Interviewer: A methionine, the second of an adjacent pair, sits on a helix amid the charged and hydrophobic side chains of this site. It belongs to a DM2 domain-containing protein, and the binder is an antibody Fv.

The target sequence is: MKPLPVSPALKKFVGAPEVSRPEAVKKIWDHIKSNNLQNPANKREIRCDDKLKSIFDGKETVGMMEIAELKACGILDKENSHI

The starting binder is: VH: EVQLVQSGAEVKKPGESLKISCKASGYTFTSSSLGWVRQMPGKGLEWMGIIWPRDSDTRYSPSFQGQVTISADKSISTAYLQWSSLKASDTAMYYCARLDKKLPGLFYWGQGTLVTVSS VL: DIQMTQSPSSLSASVGDRVTITCQASQDELSYLNWYQQKPGKAPKLLIYDASKLQTGVPSRFSGSGSGTDFTLTISSLQPEDIATYYCQQVDEYLIVTFGQGTKVEIK

Here is the predicted structure of the unmutated complex.
């Protein structure tokens, strides 16, 4: 998998200017699990902390498939959102 | 409305290359991912891998990593499955299918492409 | 890696019978569970998504249930047009997709 350019928020989160899709998704899930961010009543729903809000455009919650879509789109940043 | 139309049946010999296609219509090609499924004669469904056409990112099932190439040309809304050197064991029906973003499931399937590899 | 085991591998039943097919995941992981019907010579068709939700146009005699590692597809009253092979499918948080091996359903 080729590394892809990442948004400023994702760059800060992963600590690199480019990251492969599997690496980005893995780092996000490692963060979710180590900080117990899954809603215990619905493990598919993630309660965003400040770091995840910066990646997911300020959202309070994200679904497991939104995390996958982030990787599929490559970037969720302000340039993509203003389109 | 949503349609996935695959290329026609293929009869090949071992060692030959092959590229089959899946042309999408009725939706924005770059807004969804698309996967490939193999079904060997008389056998079940096997997931091969997925592509995100927006950036051509791919993910292969471990059994198919290095065995095939999945690609897309977003200018013509078409995904491809490709072999550099076919084996007799590649004889199968191959389906493309669209994965729904919000409720992960294969809601739309192509009609299938039969590939026969024999001496 | 998650493995999906369906039971039985095949079954034969009479029109009107209640048919039950089970699907067991090797691990309890974060995922979505779907069911597909494939009639001979045709592409598979989605029946049930997210364990229990009926796809549009699917007859109400089909239902899905279960959670964790154990899932069930039920046909409350088998009809001749239900002759098919049925597959369960799991999609995990990394978009790794796994199919069960299939259950062939025949009349009689």
């Amino acid at each position: 998998m080729k590394p892809l350019p990442v948004s400023p928020a994702l760059k800060k989160f992963v600590g690199a200017p480019e990251v492969s899709r599997p690496e980005a998704v893995k780092k996000i899930w490692d963060h979710i699990k180590s900080n117990n961010l899954q809603n215990p009543a619905n493990k598919r729903e993630i309660r965003c902390d400040d770091k995840l809000k910066s990646i997911f455009d300020g959202k309070e919650t994200v679904g497991m498939m939104e995390i996958a879509e982030l990787k599929a789109c490559g970037i969720l940043d302000k340039e993509n959102s203003h389109i | 409305e949503v349609q996935l139309v695959q290329s026609g049946a293929e009869v090949k010999k071992p060692g030959e290359s092959l590229k089959i296609s899946c042309k999408a219509s009725g939706y924005t090609f770059t807004s969804s991912s698309l996967g490939w499924v193999r079904q060997m004669p008389g056998k079940g469904l096997e997931w091969m891998g997925i592509i995100w056409p927006r950036d051509s990112d791919t993910r292969y099932s471990p059994s198919f990593q290095g065995q095939v190439t999945i690609s897309a040309d977003k200018s013509i809304s078409t995904a491809y499955l490709q072999w550099s050197s076919l084996k007799a064991s590649d004889t199968a029906m191959y389906y493309c299918a669209r994965l729904d973003k919000k409720l992960p499931g294969l809601f739309y399937w192509g009609q299938g492409t039969l590939v026969t590899v024999s001496s | 890696d998650i493995q999906m085991t369906q039971s039985p591998s095949s079954l034969s039943a009479s029109v009107g019978d209640r048919v039950t097919i089970t699907c067991q995941a090797s691990q309890d992981e974060l995922s979505y569970l779907n069911w597909y019907q494939q009639k001979p010579g045709k592409a598979p068709k989605l029946l049930i998504y997210d364990a229990s939700k009926l796809q549009t146009g699917v007859p109400s005699r089909f239902s899905g249930s279960g959670s964790g590692t154990d899932f069930t597809l039920t046909i409350s009253s088998l009809q001749p047009e239900d002759i098919a092979t049925y597959y369960c499918q799991q999609v995990d948080e990394y978009l790794i997709v796994t199919f069960g091996q299939g259950t062939k359903v025949e009349i009689k």

How do they meet?

Designer: That methionine, M65, touches both antibody chains. I number each chain sequentially, with H: for heavy, L: for light and no prefix for the target. The light chain covers W29, M64 and R44, while CDR-H2 lies against R21. All structures and binding effects here are computed from a model of the interface, not measured. Each step is compared with the template, the best design so far.

Interviewer: What happens with L:E93K and L:L95Y, in CDR-L3?

Designer: L:E93 rests on W29 and M64 and forms a salt bridge with K33, while L:L95 contacts M65 and A68. The pair scores above the start and becomes the template. L:K93 keeps the hydrophobic contacts despite facing a like charge, and L:Y95 also reaches E69. The pose shifts, pairing H:D55 with K71. That salt bridge at K33 looks dispensable, though neither mutation can be credited alone.

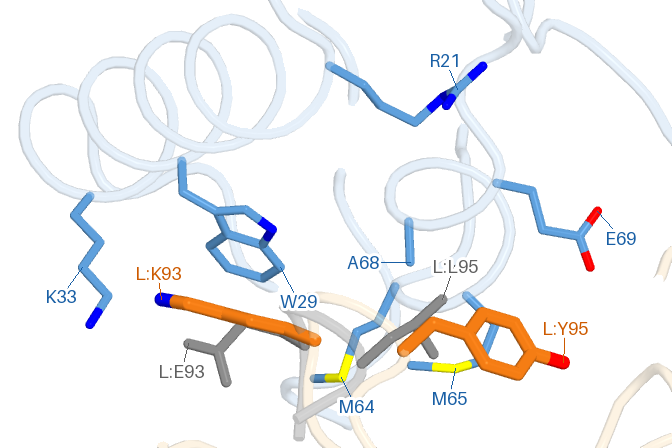
L:E93K and L:L95Y beside R21, W29, K33, M64, M65, A68 and E69, with old side chains gray, new ones orange and target residues blue. Throughout, dashed lines are the polar contacts of just the one model drawn; the description keeps to bonds found in a majority of the models.

Interviewer: And L:Y32L with L:Y94P?

Designer: L:Y32, in CDR-L1, lies against R44 and M65, and L:Y94 touches V25. This variant ranks far lower, and the model cannot place it reliably. Leucine lacks the broad ring that suits arginine and methionine, and proline may distort CDR-L3. Either could be responsible.

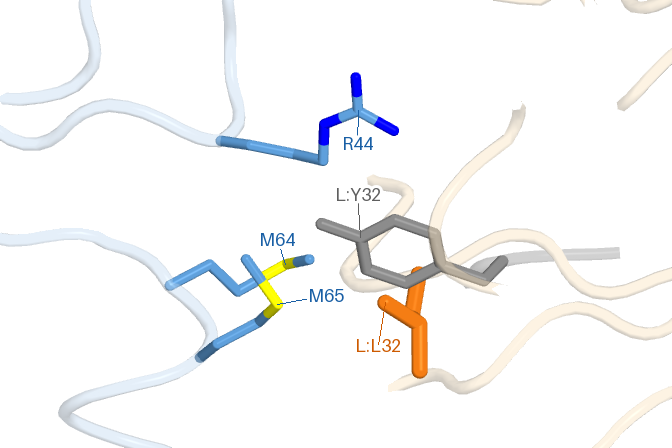
L:Y32L with R44, M64 and M65.

Interviewer: What about H:R59K and H:P104S?

Designer: H:R59, in CDR-H2, sits against R21 despite their like charges and hydrogen-bonds to the A68 backbone. H:P104, in CDR-H3, rests on M65. The mutations are predicted to diminish binding. Lysine finds no lasting contact, serine only grazes M65, and the shifted pose loses the salt bridges from H:D55 and H:D57 to K71. A small polar side chain probably covers methionine less well than proline does.

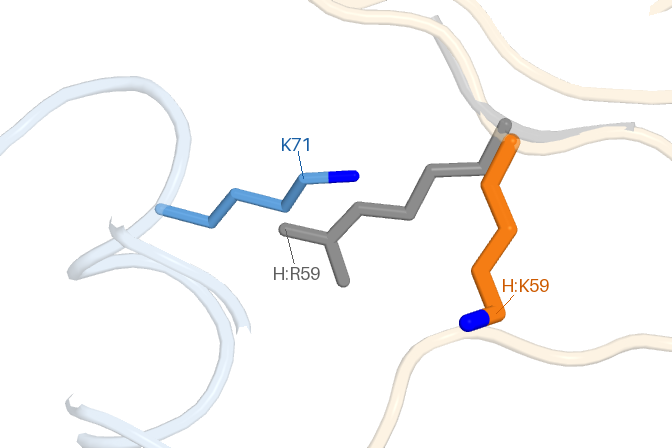
H:R59K with K71, the old binder overlaid on the new pose.

Interviewer: How do H:T28I and H:T30F fare?

Designer: Neither of these CDR-H1 threonines has a consistent partner on the target. The variant scores level with the template, which stays. The larger hydrophobic side chains find no partner either, so these positions seem to lie outside the interface.

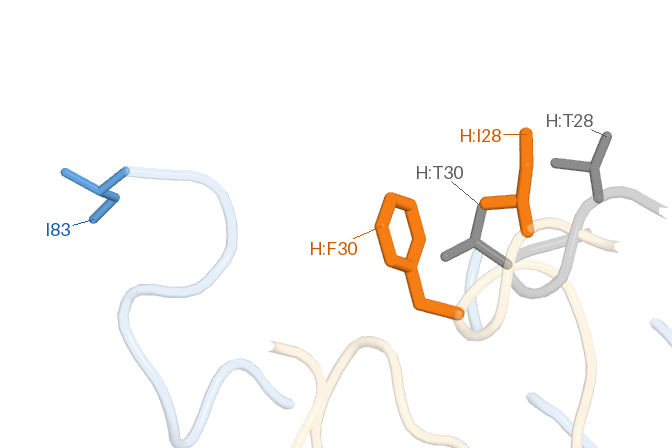
H:T28I and H:T30F with I83.

Interviewer: Take H:D55F with H:P104T.

Designer: H:D55 forms its salt bridge with K71, and H:P104 sits on M65. Replacing them is predicted to destabilize the complex severely, and no trustworthy pose emerges. Phenylalanine cannot pair with a charge, and threonine changes both the loop's flexibility and its surface against M65. I can't separate those costs.

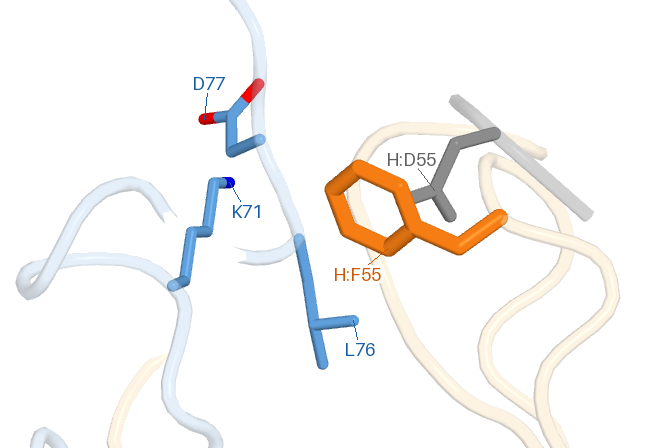
H:D55F with K71, L76 and D77.

Interviewer: What comes of H:S31A and H:W52P?

Designer: H:S31 makes no regular contact, whereas H:W52, in CDR-H2, leans on E69. The result ranks lower. Neither new residue engages the target, and both salt bridges to K71 disappear. Losing the large ring, or forcing proline into that loop, may displace the nearby aspartates.

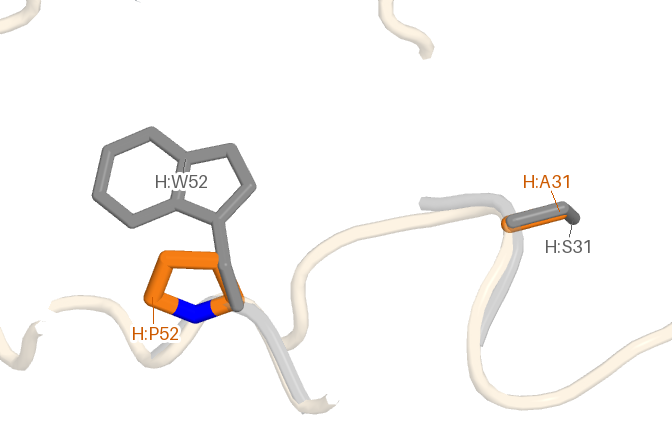
H:S31A and H:W52P, the old binder overlaid on the new pose.

Interviewer: Suppose the mutations are H:R59P and L:L30I.

Designer: H:R59 contacts R21 and the A68 backbone, and L:L30, in CDR-L1, nestles against K43 and M64. This design scores below the template. Both positions lose their hold as the pose moves, and H:D57 parts from K71, although L:Y95 gains a hydrogen bond to E69. Isoleucine branches nearer the backbone than leucine, so it may fit poorly despite being equally hydrophobic.

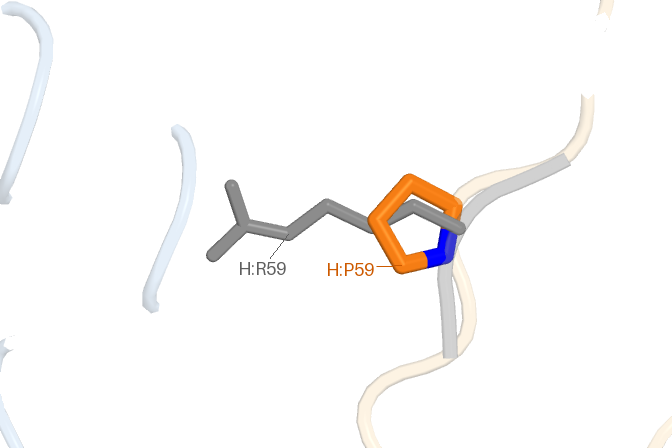
H:R59P, the old binder overlaid on the new pose.

Interviewer: And L:S31N plus L:D92V?

Designer: L:S31 makes a backbone hydrogen bond with R44, and L:D92 just brushes M65. Predicted binding is sharply diminished, with no dependable pose. A backbone bond can survive a side-chain swap, so the contacts alone don't explain this. The mutations may alter the shape of their loops.

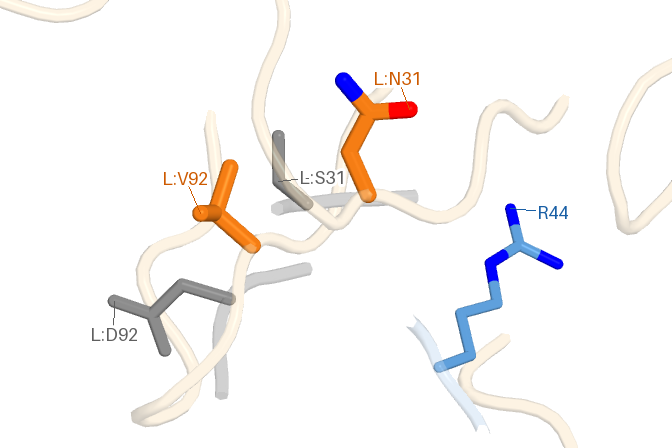
L:S31N and L:D92V with R44.

Interviewer: How about L:L30K with L:Y94V?

Designer: The leucine meets K43 and M64, and the tyrosine meets V25. The pair scores far below the template, and its placement is uncertain. Lysine would bring positive charge toward K43 and R44, while valine may be too short to reach V25.

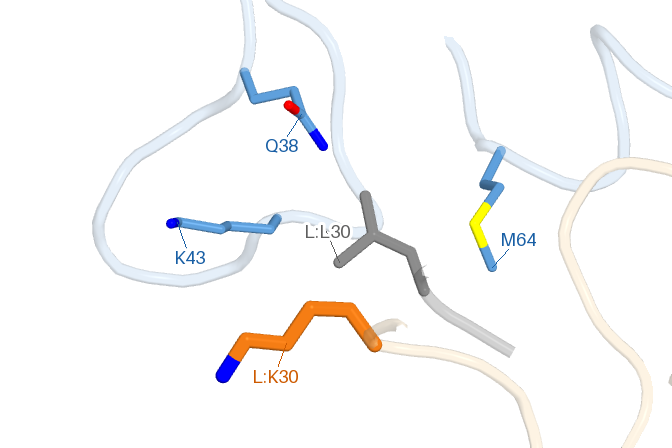
L:L30K with Q38, K43 and M64.

Interviewer: What about L:L30P and L:Y94K at those positions?

Designer: They replace the same contacts with K43, M64 and V25. This design also ranks much lower, without a convincing pose. Proline constrains the backbone and has less reach than leucine, and lysine offers V25 no ring. Since both positions change again, their shares remain unknown.

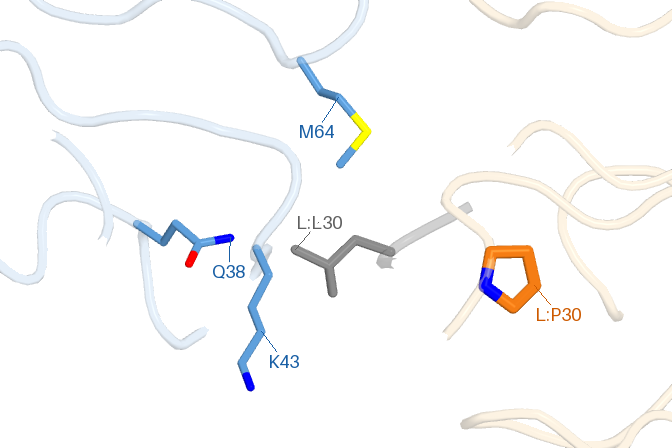
L:L30P with Q38, K43 and M64, the variant overlaid on the earlier design's pose.

Interviewer: What do H:L99F and H:K101S do in CDR-H3?

Designer: Neither old residue holds on to the target in this template. The mutations are predicted to boost binding, and both are carried forward. H:F99 makes no stable contact and H:S101 only skims E66, but the pose changes. H:S33 now hydrogen-bonds to E69, H:W52 meets R21, and H:R54 reaches D77. The K71 salt bridges and the bond from H:R59 to A68 are lost. I infer an indirect benefit, from reseating the heavy chain.

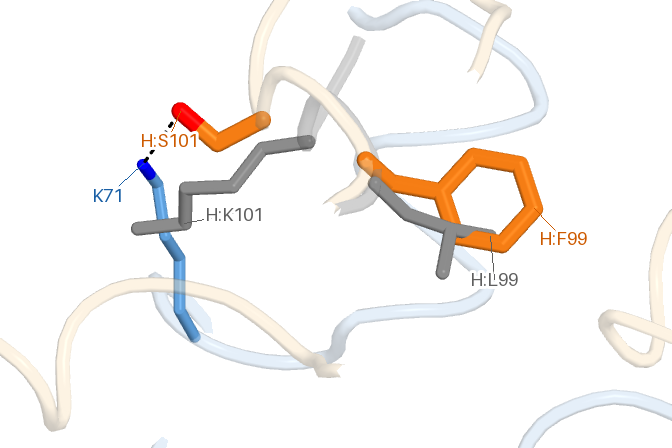
H:L99F and H:K101S with K71, the old binder overlaid on the new pose.

Interviewer: Consider H:W52D with L:D92Y.

Designer: H:W52 now lies on R21, and L:D92 lightly touches M64 and M65. The variant falls far below the template in score. H:D52 does form a salt bridge with R21, but H:R54 comes close to that same positive charge. L:Y92 hardly meets M65, L:K93 leaves W29 and M64, and H:D57 leaves L4. The new ion pair apparently cannot repay the lost packing.

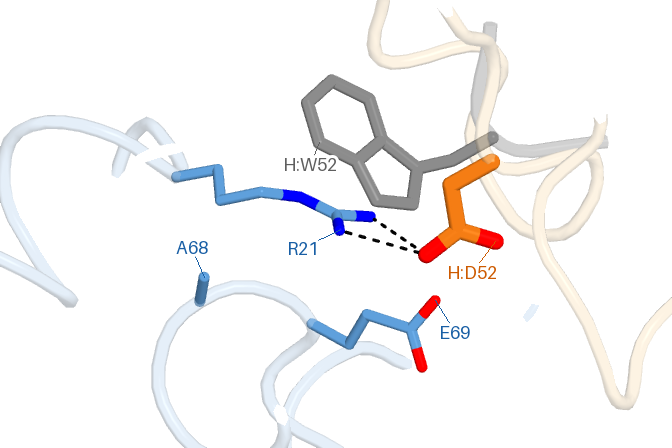
H:W52D with R21, A68 and E69.

Interviewer: What happens with H:L103I and L:Y95L?

Designer: H:L103, in CDR-H3, has no persistent contact. L:Y95 covers M65, A68 and E69 and hydrogen-bonds to E69. This pair ranks higher and becomes the template. The restored leucine touches the same residues without the hydrogen bond, so that bond seems unnecessary. H:I103 stays off the target, and the contacts don't show where the gain comes from.

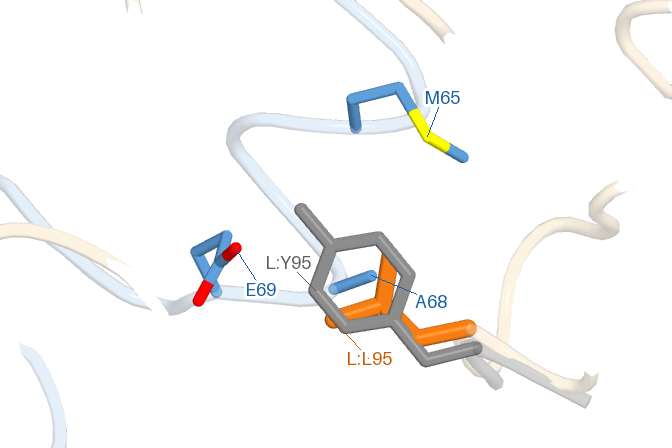
L:Y95L with M65, A68 and E69.

Interviewer: And H:R54K with L:Y94F?

Designer: H:R54, in CDR-H2, lies against D77, and L:Y94 against V25. Predicted binding is essentially unchanged, so the template stands. H:K54 touches L76 instead, and L:F94 keeps V25. That suggests the ring at L:94 matters more than its hydroxyl.

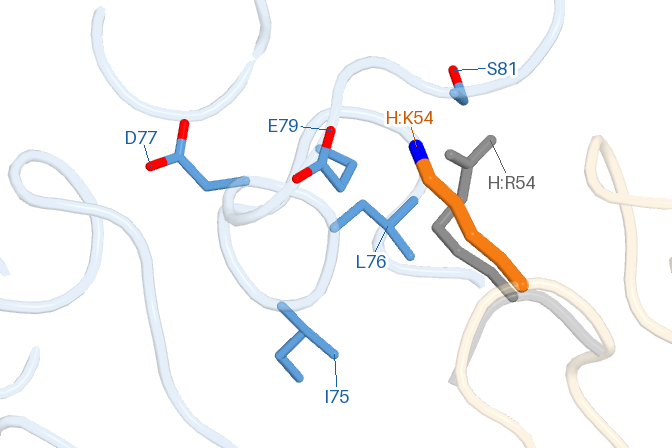
H:R54K with I75, L76, D77, E79 and S81.

Interviewer: How does H:D57W with H:R59I turn out?

Designer: H:D57 touches L4 and forms a salt bridge with R21, while H:R59 has no firm contact in this template. The pair is predicted to destabilize the complex greatly. H:W57 lies on R21 and E69, and H:I59 finds no partner. H:W52 moves from R21 to E69, and H:S33 loses its hydrogen bonds to E69, though H:S101 gains one. Bulk in place of the acid probably disrupts this polar network.

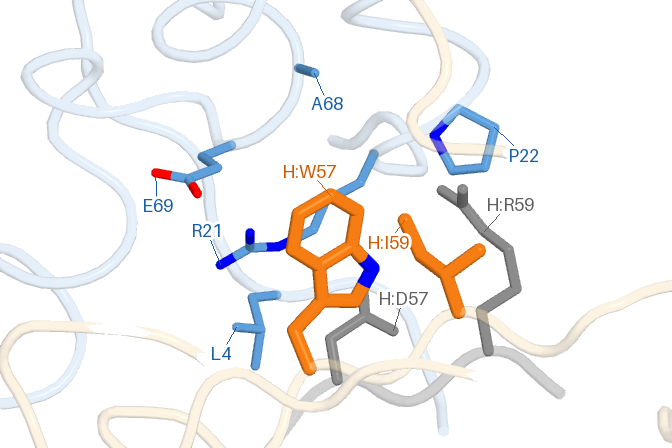
H:D57W and H:R59I with L4, R21, P22, A68 and E69.

Interviewer: What about L:L30I with L:Y94R?

Designer: L:L30 now fits among W29, K43, R44 and M64, and L:Y94 still contacts V25. The design ranks far lower. In the shifted pose isoleucine again loses contact, arginine scarcely reaches V25, and L:V91 comes off M65. Both branching at L:30 and a ring at L:94 plausibly help seat the light chain.

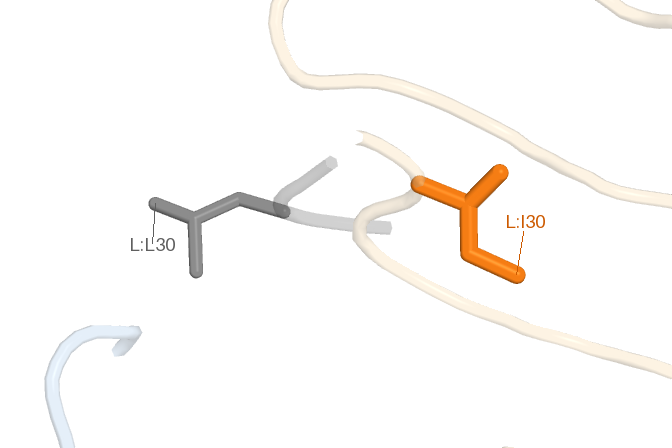
L:L30I, the old binder overlaid on the new pose.

Interviewer: Which design comes out best overall?

Designer: The one carrying L:E93K, H:L99F, H:K101S and H:L103I, with L:95 back to leucine. It scores far above the start, and its interface is predicted with confidence.

Its sequence is: VH: EVQLVQSGAEVKKPGESLKISCKASGYTFTSSSLGWVRQMPGKGLEWMGIIWPRDSDTRYSPSFQGQVTISADKSISTAYLQWSSLKASDTAMYYCARFDSKIPGLFYWGQGTLVTVSS VL: DIQMTQSPSSLSASVGDRVTITCQASQDELSYLNWYQQKPGKAPKLLIYDASKLQTGVPSRFSGSGSGTDFTLTISSLQPEDIATYYCQQVDKYLIVTFGQGTKVEIK

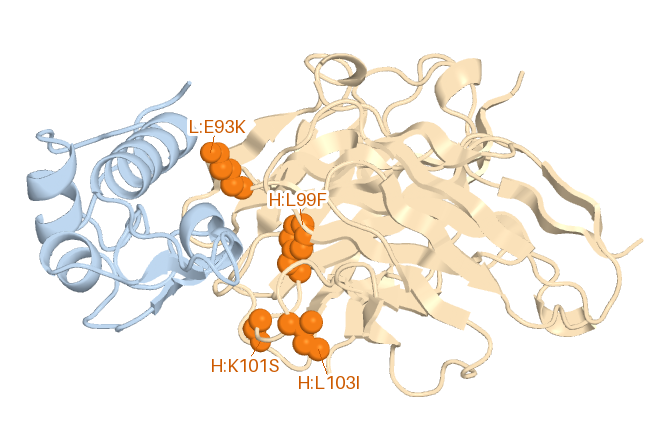
The final complex, with the target pale blue, the binder pale orange and side chains that differ from the start as orange spheres.

Interviewer: So what does this target want from a binder?

Designer: The predictions favor close nonpolar cover around W29, M64 and M65, from leucine at L:30, tyrosine at L:32, proline at H:104, valine at L:91 and the long stem of L:K93. Leucine suffices at L:95, and V25 suits an aromatic ring at L:94.

Around that patch, the favored design matches polar groups. H:D55 and H:D57 pair with R21 beside the ring of H:W52, L:D50 and L:S31 hold R44, H:S33 and H:W52 hydrogen-bond to E69, and framework H:K74 pairs with D77.

The predictions argue against replacing leucine at L:30, removing the rings at L:32, L:94 or H:52, putting small polar residues at H:104, or trading the CDR-H2 acids for bulky aromatics. They also advise care at L:92, despite its faint contacts, and suggest that CDR-H3 residues with little target contact can improve the fit. Because every step changes two residues, each single-position preference remains an inference.